Q: Which surface of the target, a dCMP deaminase family protein, does this nanobody cover?

Target: MSEKWDRRFLALAEHIAQWSKDPSTKTGAVIVDHNNRVVSVGYNGFPRGVEDTVERLENREVKYKIIVHCERNALLFAHASVEGCRLYTWPFMSCATCAAMVIQAGITEVVAPFSDNPRWIADFDLAKKLFFEARVRVRLLS

Starting nanobody: DVQLQESGGGLVQAGGSLRLSCAASGSISRFNVMGWWRQAPGKEREFVARIFNDGTIKLADSVKGRFTISIDSAENTLALQMNRLKPEDTAVYYCFADGLLTYWGQGTQVTVSS

Predicted complex (target, then binder):
Amino acid sequence: MSEKWDRRFLALAEHIAQWSKDPSTKTGAVIVDHNNRVVSVGYNGFPRGVEDTVERLENREVKYKIIVHCERNALLFAHASVEGCRLYTWPFMSCATCAAMVIQAGITEVVAPFSDNPRWIADFDLAKKLFFEARVRVRLLS
Amino acid sequence: DVQLQESGGGLVQAGGSLRLSCAASGSISRFNVMGWWRQAPGKEREFVARIFNDGTIKLADSVKGRFTISIDSAENTLALQMNRLKPEDTAVYYCFADGLLTYWGQGTQVTVSS
Repeated sequence: MSEKWDRRFLALAEHIAQWSKDPSTKTGAVIVDHNNRVVSVGYNGFPRGVEDTVERLENREVKYKIIVHCERNALLFAHASVEGCRLYTWPFMSCATCAAMVIQAGITEVVAPFSDNPRWIADFDLAKKLFFEARVRVRLLS
Repeated sequence: DVQLQESGGGLVQAGGSLRLSCAASGSISRFNVMGWWRQAPGKEREFVARIFNDGTIKLADSVKGRFTISIDSAENTLALQMNRLKPEDTAVYYCFADGLLTYWGQGTQVTVSS
């Protein structure tokens, strides 16, 4: 039963990710409450009102400094408290920096596809350690 | 703490077979996914195969039809059956498990001679 909802919300996160203008990595986030109602969504992008120039999007140093991750946007744009909510992210789990924010927001469970990208395993591992210490459940799906 | 120990590596002629095993300290039922990666000299570590606790299996395209991944719950081990080995399969093979954290074994050398 909950696996069906997990697949539905991951598919929604994937759809939201496609709204990103990032040419290399498109990410999406969906926050839901315990009744499976969507509280917020987010995708990675530059801040509202900041121009999405090709130069900025293709300059990795500039892009990484100013792009707002999907989790952060979902948290910032929530119209209601996210305390006790579940967070779905696509195509992979939160990095450690986002994990810290997700914890502080009161999210209690995170769900994402399992990632096989070796570049990010160390960062994901740190994120999992933070989630474990904060008693946030982590579920990585096939 | 989790420890993974690979075994079964060695030297084999092209066309031959090897079976790798990965033993875990404690029950492997606590892992969401287990798998194998490999690293050839001068190359980045690459995905080989993984199996999820729901039974879902994924194989790298380069090994489909030749390699089989399985879990032996009675032995508490992960296995990789490698058939029709090629020289390009030569690498250090690492067992991988994802549960509370990501855990890696020390690696076992597989060498396929022509």

A: It covers the target's C-terminal region: a loop carrying F114 and D116, a helix bearing I121, D125, K128, K129 and F132, and the tail from L140 to S142. Numbering is sequential along each chain, not by an antibody scheme. All structures and outcomes here are computed predictions, with no affinity measurements behind them.

Q: What does R50->A + F52->L do in the binder's CDR2?

A: It is predicted to be deleterious. R50 pairs with the target's D116, both original residues lie against its F114, and F52 also reaches its S142. The mutant has no reliable pose, and either substitution could be responsible.

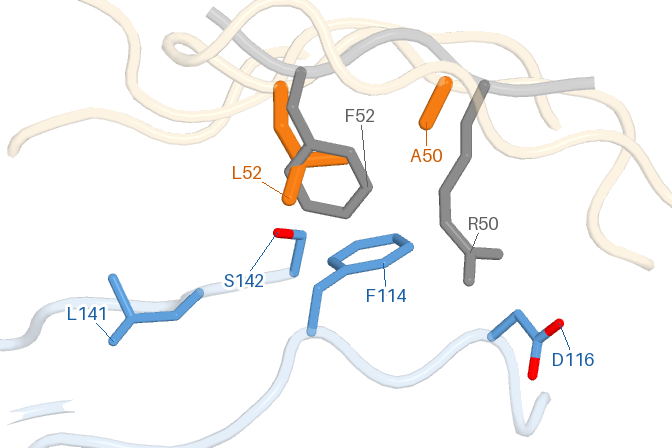
R50->A + F52->L near target F114, D116, L141 and S142, with old side chains gray, new ones orange and target residues blue. Throughout, dashed lines are the polar contacts of just the one model drawn; some don't hold up in repeat predictions, and the text doesn't count them.

Q: And N32->W, in CDR1?

A: This is predicted to be strongly deleterious. N32 hydrogen-bonds to the backbone of target L140, and with tryptophan no convincing complex forms. A small polar side chain probably suits that exposed backbone.

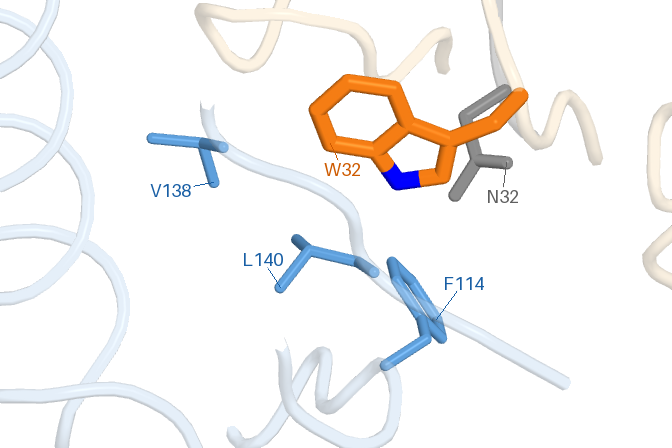
N32->W beside target F114, V138 and L140.

Q: How about N32->L + D54->R?

A: The pair is also predicted to be strongly deleterious, leaving the pose uncertain. Leucine cannot make the side-chain bond to target L140, and arginine replaces a CDR2 aspartate that hydrogen-bonds to target S142. Their effects cannot be separated.

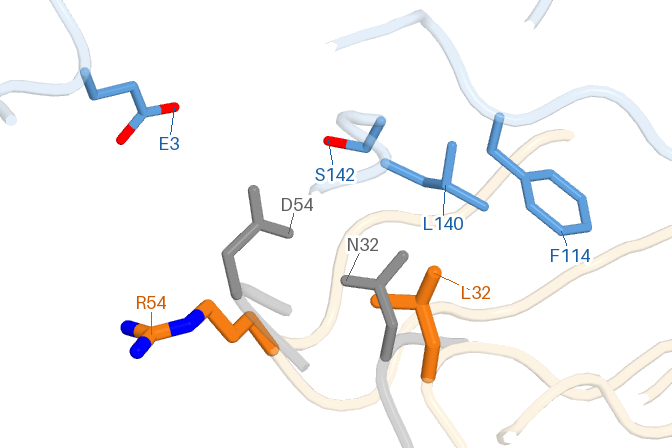
N32->L + D54->R with target E3, F114, L140 and S142.

Q: What happens with L100->P in CDR3?

A: It is predicted to be beneficial, and this mutant becomes the current lead. Proline rests on target F132, as leucine does. Elsewhere, binder W37 gains the target's N117 and I121, and binder F52 gains its L141, although the R50 salt bridge disappears. Proline may stiffen the loop in a useful shape.

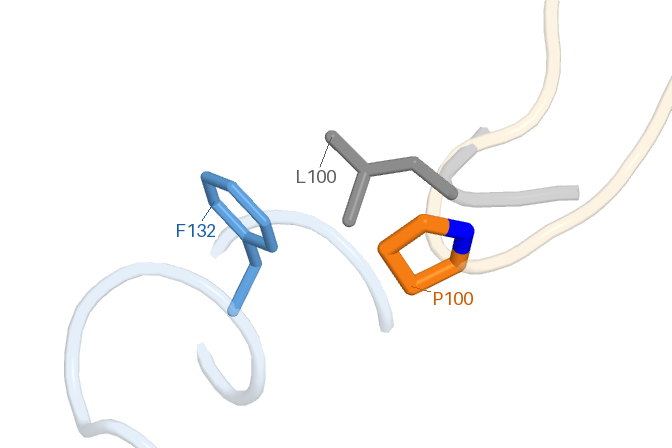
L100->P beside target F132.

Q: On that background, what of V33->A + R50->N?

A: Together they are predicted to be beneficial, and both are carried forward. In CDR1, alanine gives up valine's contact with target F114, while N50 keeps arginine's. The binder's framework F47 now reaches F114, and its G99 backbone bonds to target K128, though D98 leaves F114 and L101 stops packing against K128. Smaller side chains may let the surfaces settle together.

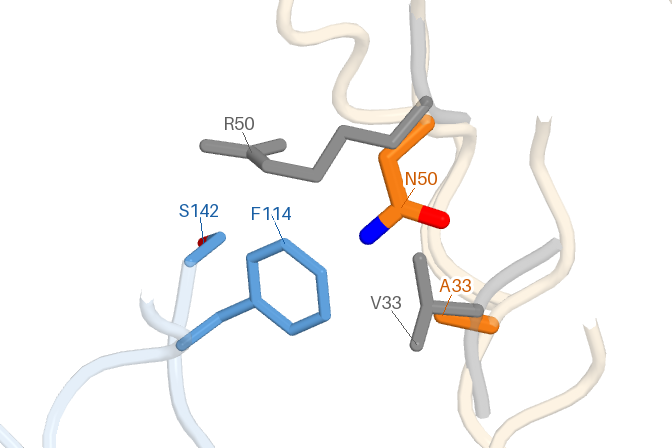
V33->A + R50->N near target F114 and S142.

Q: How does D98->R + P100->G fare in CDR3?

A: It is predicted to be strongly deleterious, with no dependable pose. D98 forms a salt bridge with target K128, where arginine would bring a like charge, and glycine removes the ring lying on target F132. Both could contribute.

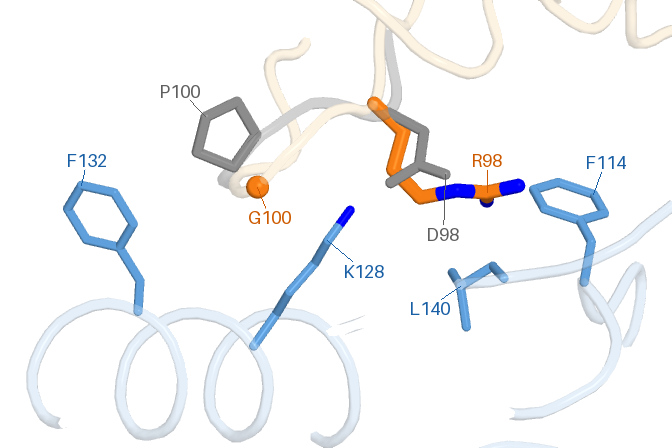
D98->R + P100->G overlaid on the earlier pose, with target F114, K128, F132 and L140.

Q: What about G99->Q, between those positions?

A: That is predicted to be deleterious. Glycine's backbone hydrogen bond to target K128 goes, and glutamine finds no lasting partner, though binder L101 regains its packing there. The turn may need glycine's flexibility.

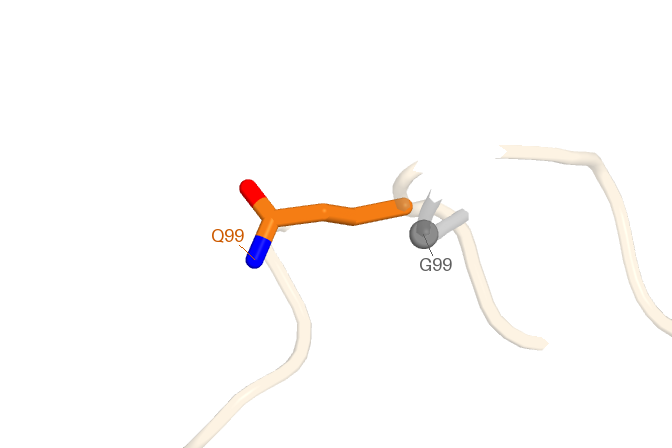
G99->Q, with no target residue close enough to draw.

Q: And T102->K, further along CDR3?

A: Lysine here is predicted to be strongly deleterious. Threonine sits against target D125 and hydrogen-bonds to it, whereas the mutant cannot be placed with confidence. Despite its complementary charge, lysine may be too long, or be repelled by the target's nearby K128.

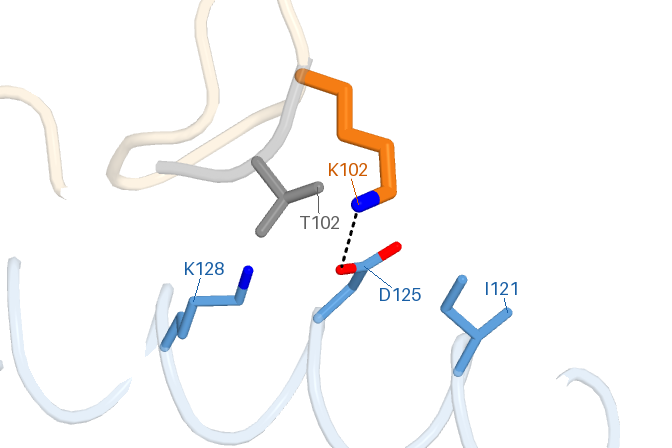
T102->K near target I121, D125 and K128.

Q: Does F31->I in CDR1 matter?

A: It is predicted to be neutral and is not kept. Neither side chain touches the target consistently. Binder D54 comes near the like-charged target E3, without evident cost.

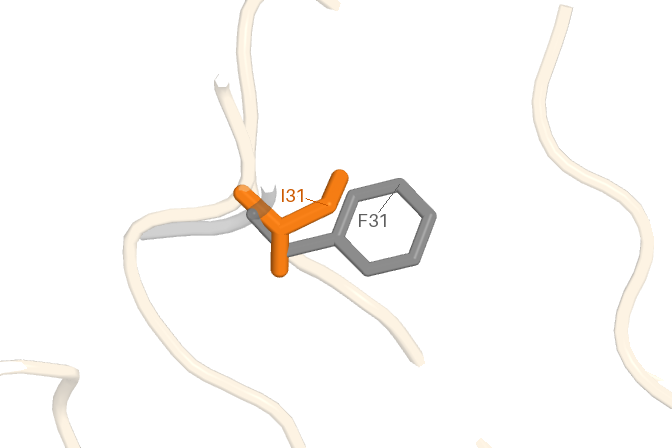
F31->I, with no target residue within drawing range.

Q: What is the effect of P100->D?

A: It too is predicted to be neutral, so proline stays. Aspartate still lies against target F132, suggesting that this contact needs neither a ring nor a hydrophobic side chain.

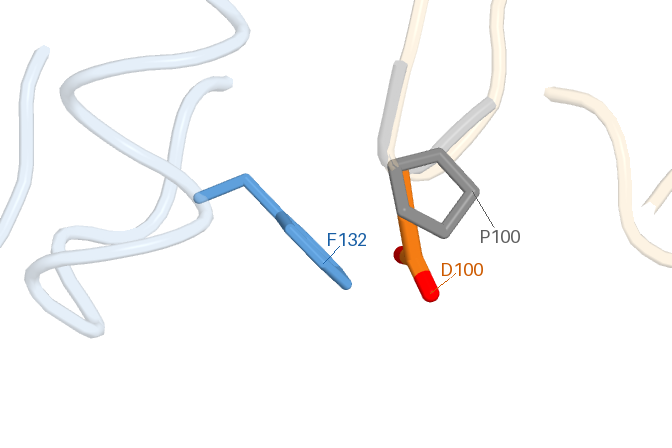
P100->D next to target F132.

Q: And P100->G alone?

A: This one is predicted to be deleterious. Glycine loses target F132 and only grazes K128. The binder's G99 bond to K128 and framework E44 contact with target P118 vanish, and D54 again nears E3. Since proline and aspartate both outdo glycine and leucine, a compact side chain seems to fit best.

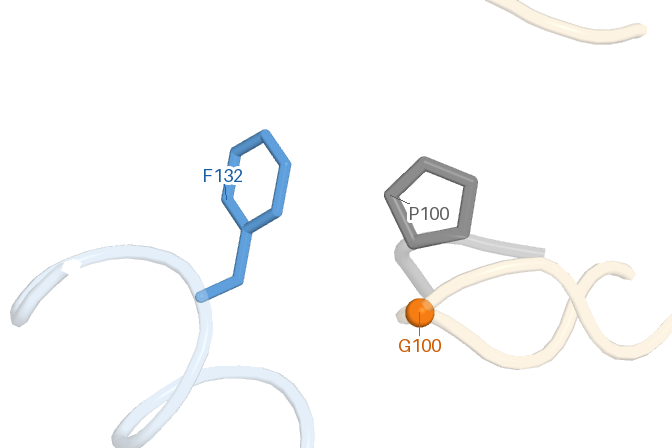
P100->G with target F132.

Q: What does L101->M do, next door?

A: The substitution is predicted to be neutral, and leucine is retained. Methionine covers the same target residues, K129 and F132, and adds a backbone bond to K128, while binder E44 loses target P118. Either hydrophobic chain appears adequate.

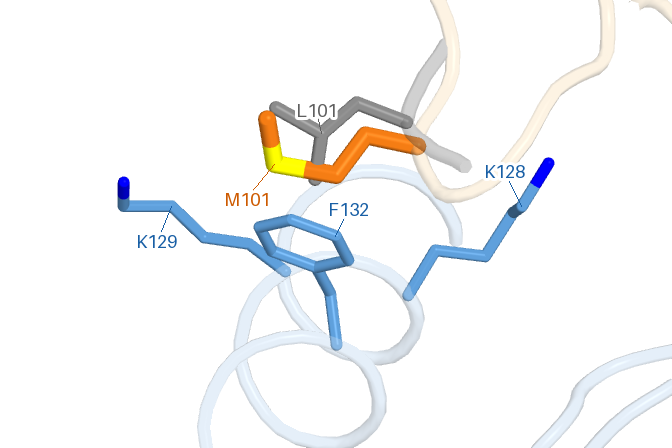
L101->M against target K128, K129 and F132.

Q: How does F52->L fare by itself?

A: It is predicted to be strongly deleterious. Phenylalanine spans the target's F114, L141 and S142, but leucine reaches only S142. The binder also loses N32's bond to L140, F47's contact with F114 and E44's with P118, although D98 returns to F114. The broad ring probably braces this whole region.

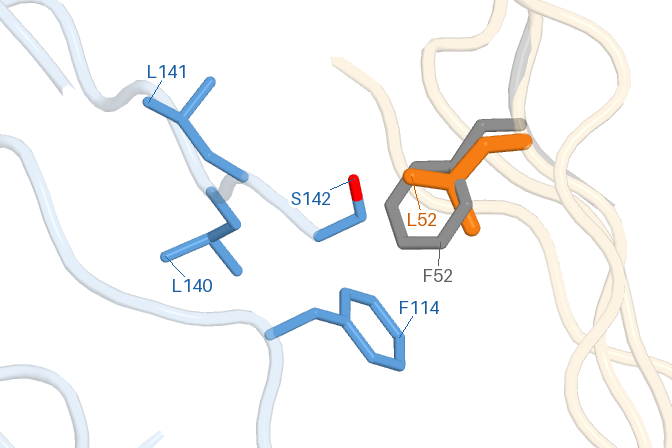
F52->L among target F114, L140, L141 and S142.

Q: What about F96->W, at the base of CDR3?

A: It is predicted to be beneficial and joins the current lead. Tryptophan keeps phenylalanine's contact with target F114. Binder W37 trades the target's N117 for F114, and binder D98 gains its L140. The larger ring plausibly fills out the aromatic cluster around F114.

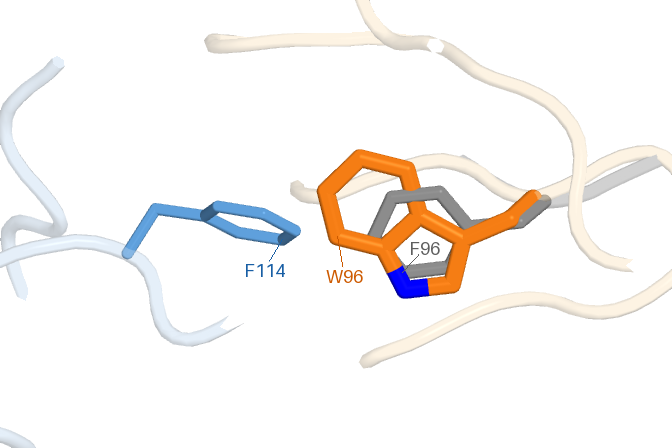
F96->W against target F114.

Q: And N50->Y + K58->Y in CDR2?

A: These are predicted to be strongly deleterious together, and no trustworthy pose emerges. N50 touches target F114, and K58 forms a salt bridge with target D116. Crowding, the lost charge or both could explain it.

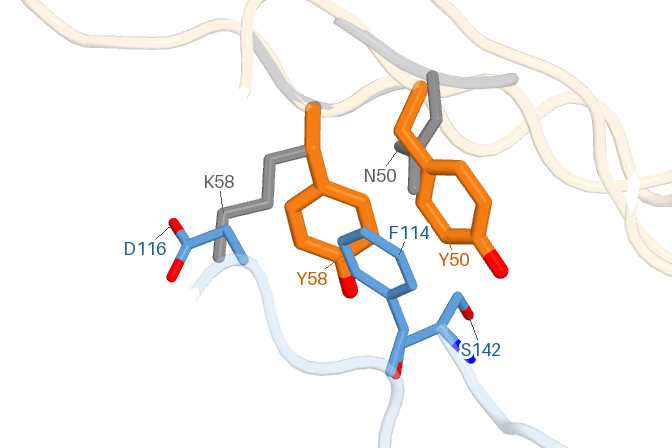
N50->Y + K58->Y superimposed on the earlier pose, with target F114, D116 and S142.

Q: What does the reversion N50->R do?

A: It is predicted to be strongly deleterious. Arginine still touches target F114 and restores the salt bridge to D116, and binder T102 gains a bond to K128. However, binder W37 and F47 lose F114, and D98 loses L140. Arginine's bulk seems to disturb packing that matters more than its charge.

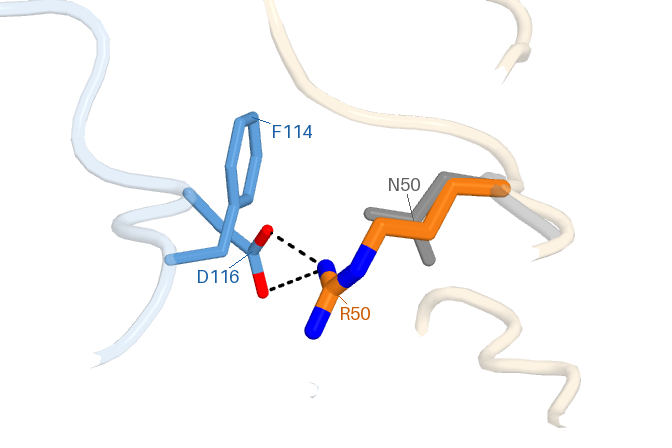
N50->R near target F114 and D116.

Q: What happens with T56->Y + D98->E?

A: The combination is predicted to be strongly deleterious. In CDR2, tyrosine touches target S142 as threonine does, and glutamate keeps aspartate's contacts with target K128 and L140. Binder W37 loses F114, but the contacts hardly explain so large a drop or show which substitution causes it.

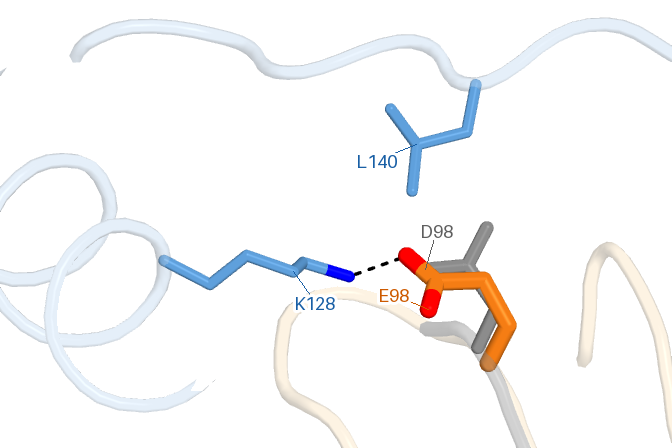
D98->E beside target K128 and L140.

Q: Which design comes out best overall?

A: The one carrying V33->A + R50->N + F96->W + L100->P. It is predicted to be far better than the start, with a confidently modelled interface.

Final nanobody: DVQLQESGGGLVQAGGSLRLSCAASGSISRFNAMGWWRQAPGKEREFVANIFNDGTIKLADSVKGRFTISIDSAENTLALQMNRLKPEDTAVYYCWADGPLTYWGQGTQVTVSS

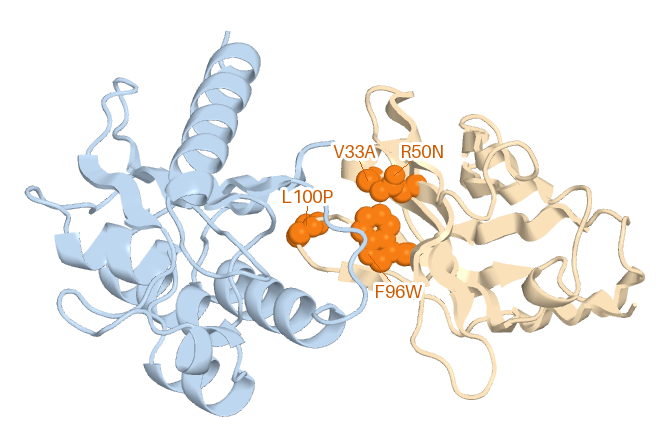
The whole final complex, with the target pale blue, the binder pale orange and side chains differing from the start as orange spheres.

Q: So what does this target want from a binder?

A: The predictions favor an aromatic cluster around target F114, built from binder W37, F47, F52 and W96, with a modest side chain such as asparagine at binder position 50. The final model pairs binder K58 with target D116 and binder N32 with the L140 backbone.

Along the target's helix, they favor binder D98 opposite K128, glycine at 99, proline or aspartate at 100 against F132, leucine or methionine at 101, and threonine at 102 beside D125.

They disfavor bulk at binder positions 32 and 50, replacing the ring at 52 with leucine, glutamine at 99, glycine at 100 and lysine at 102. An extra salt bridge is not expected to repay lost packing around target F114.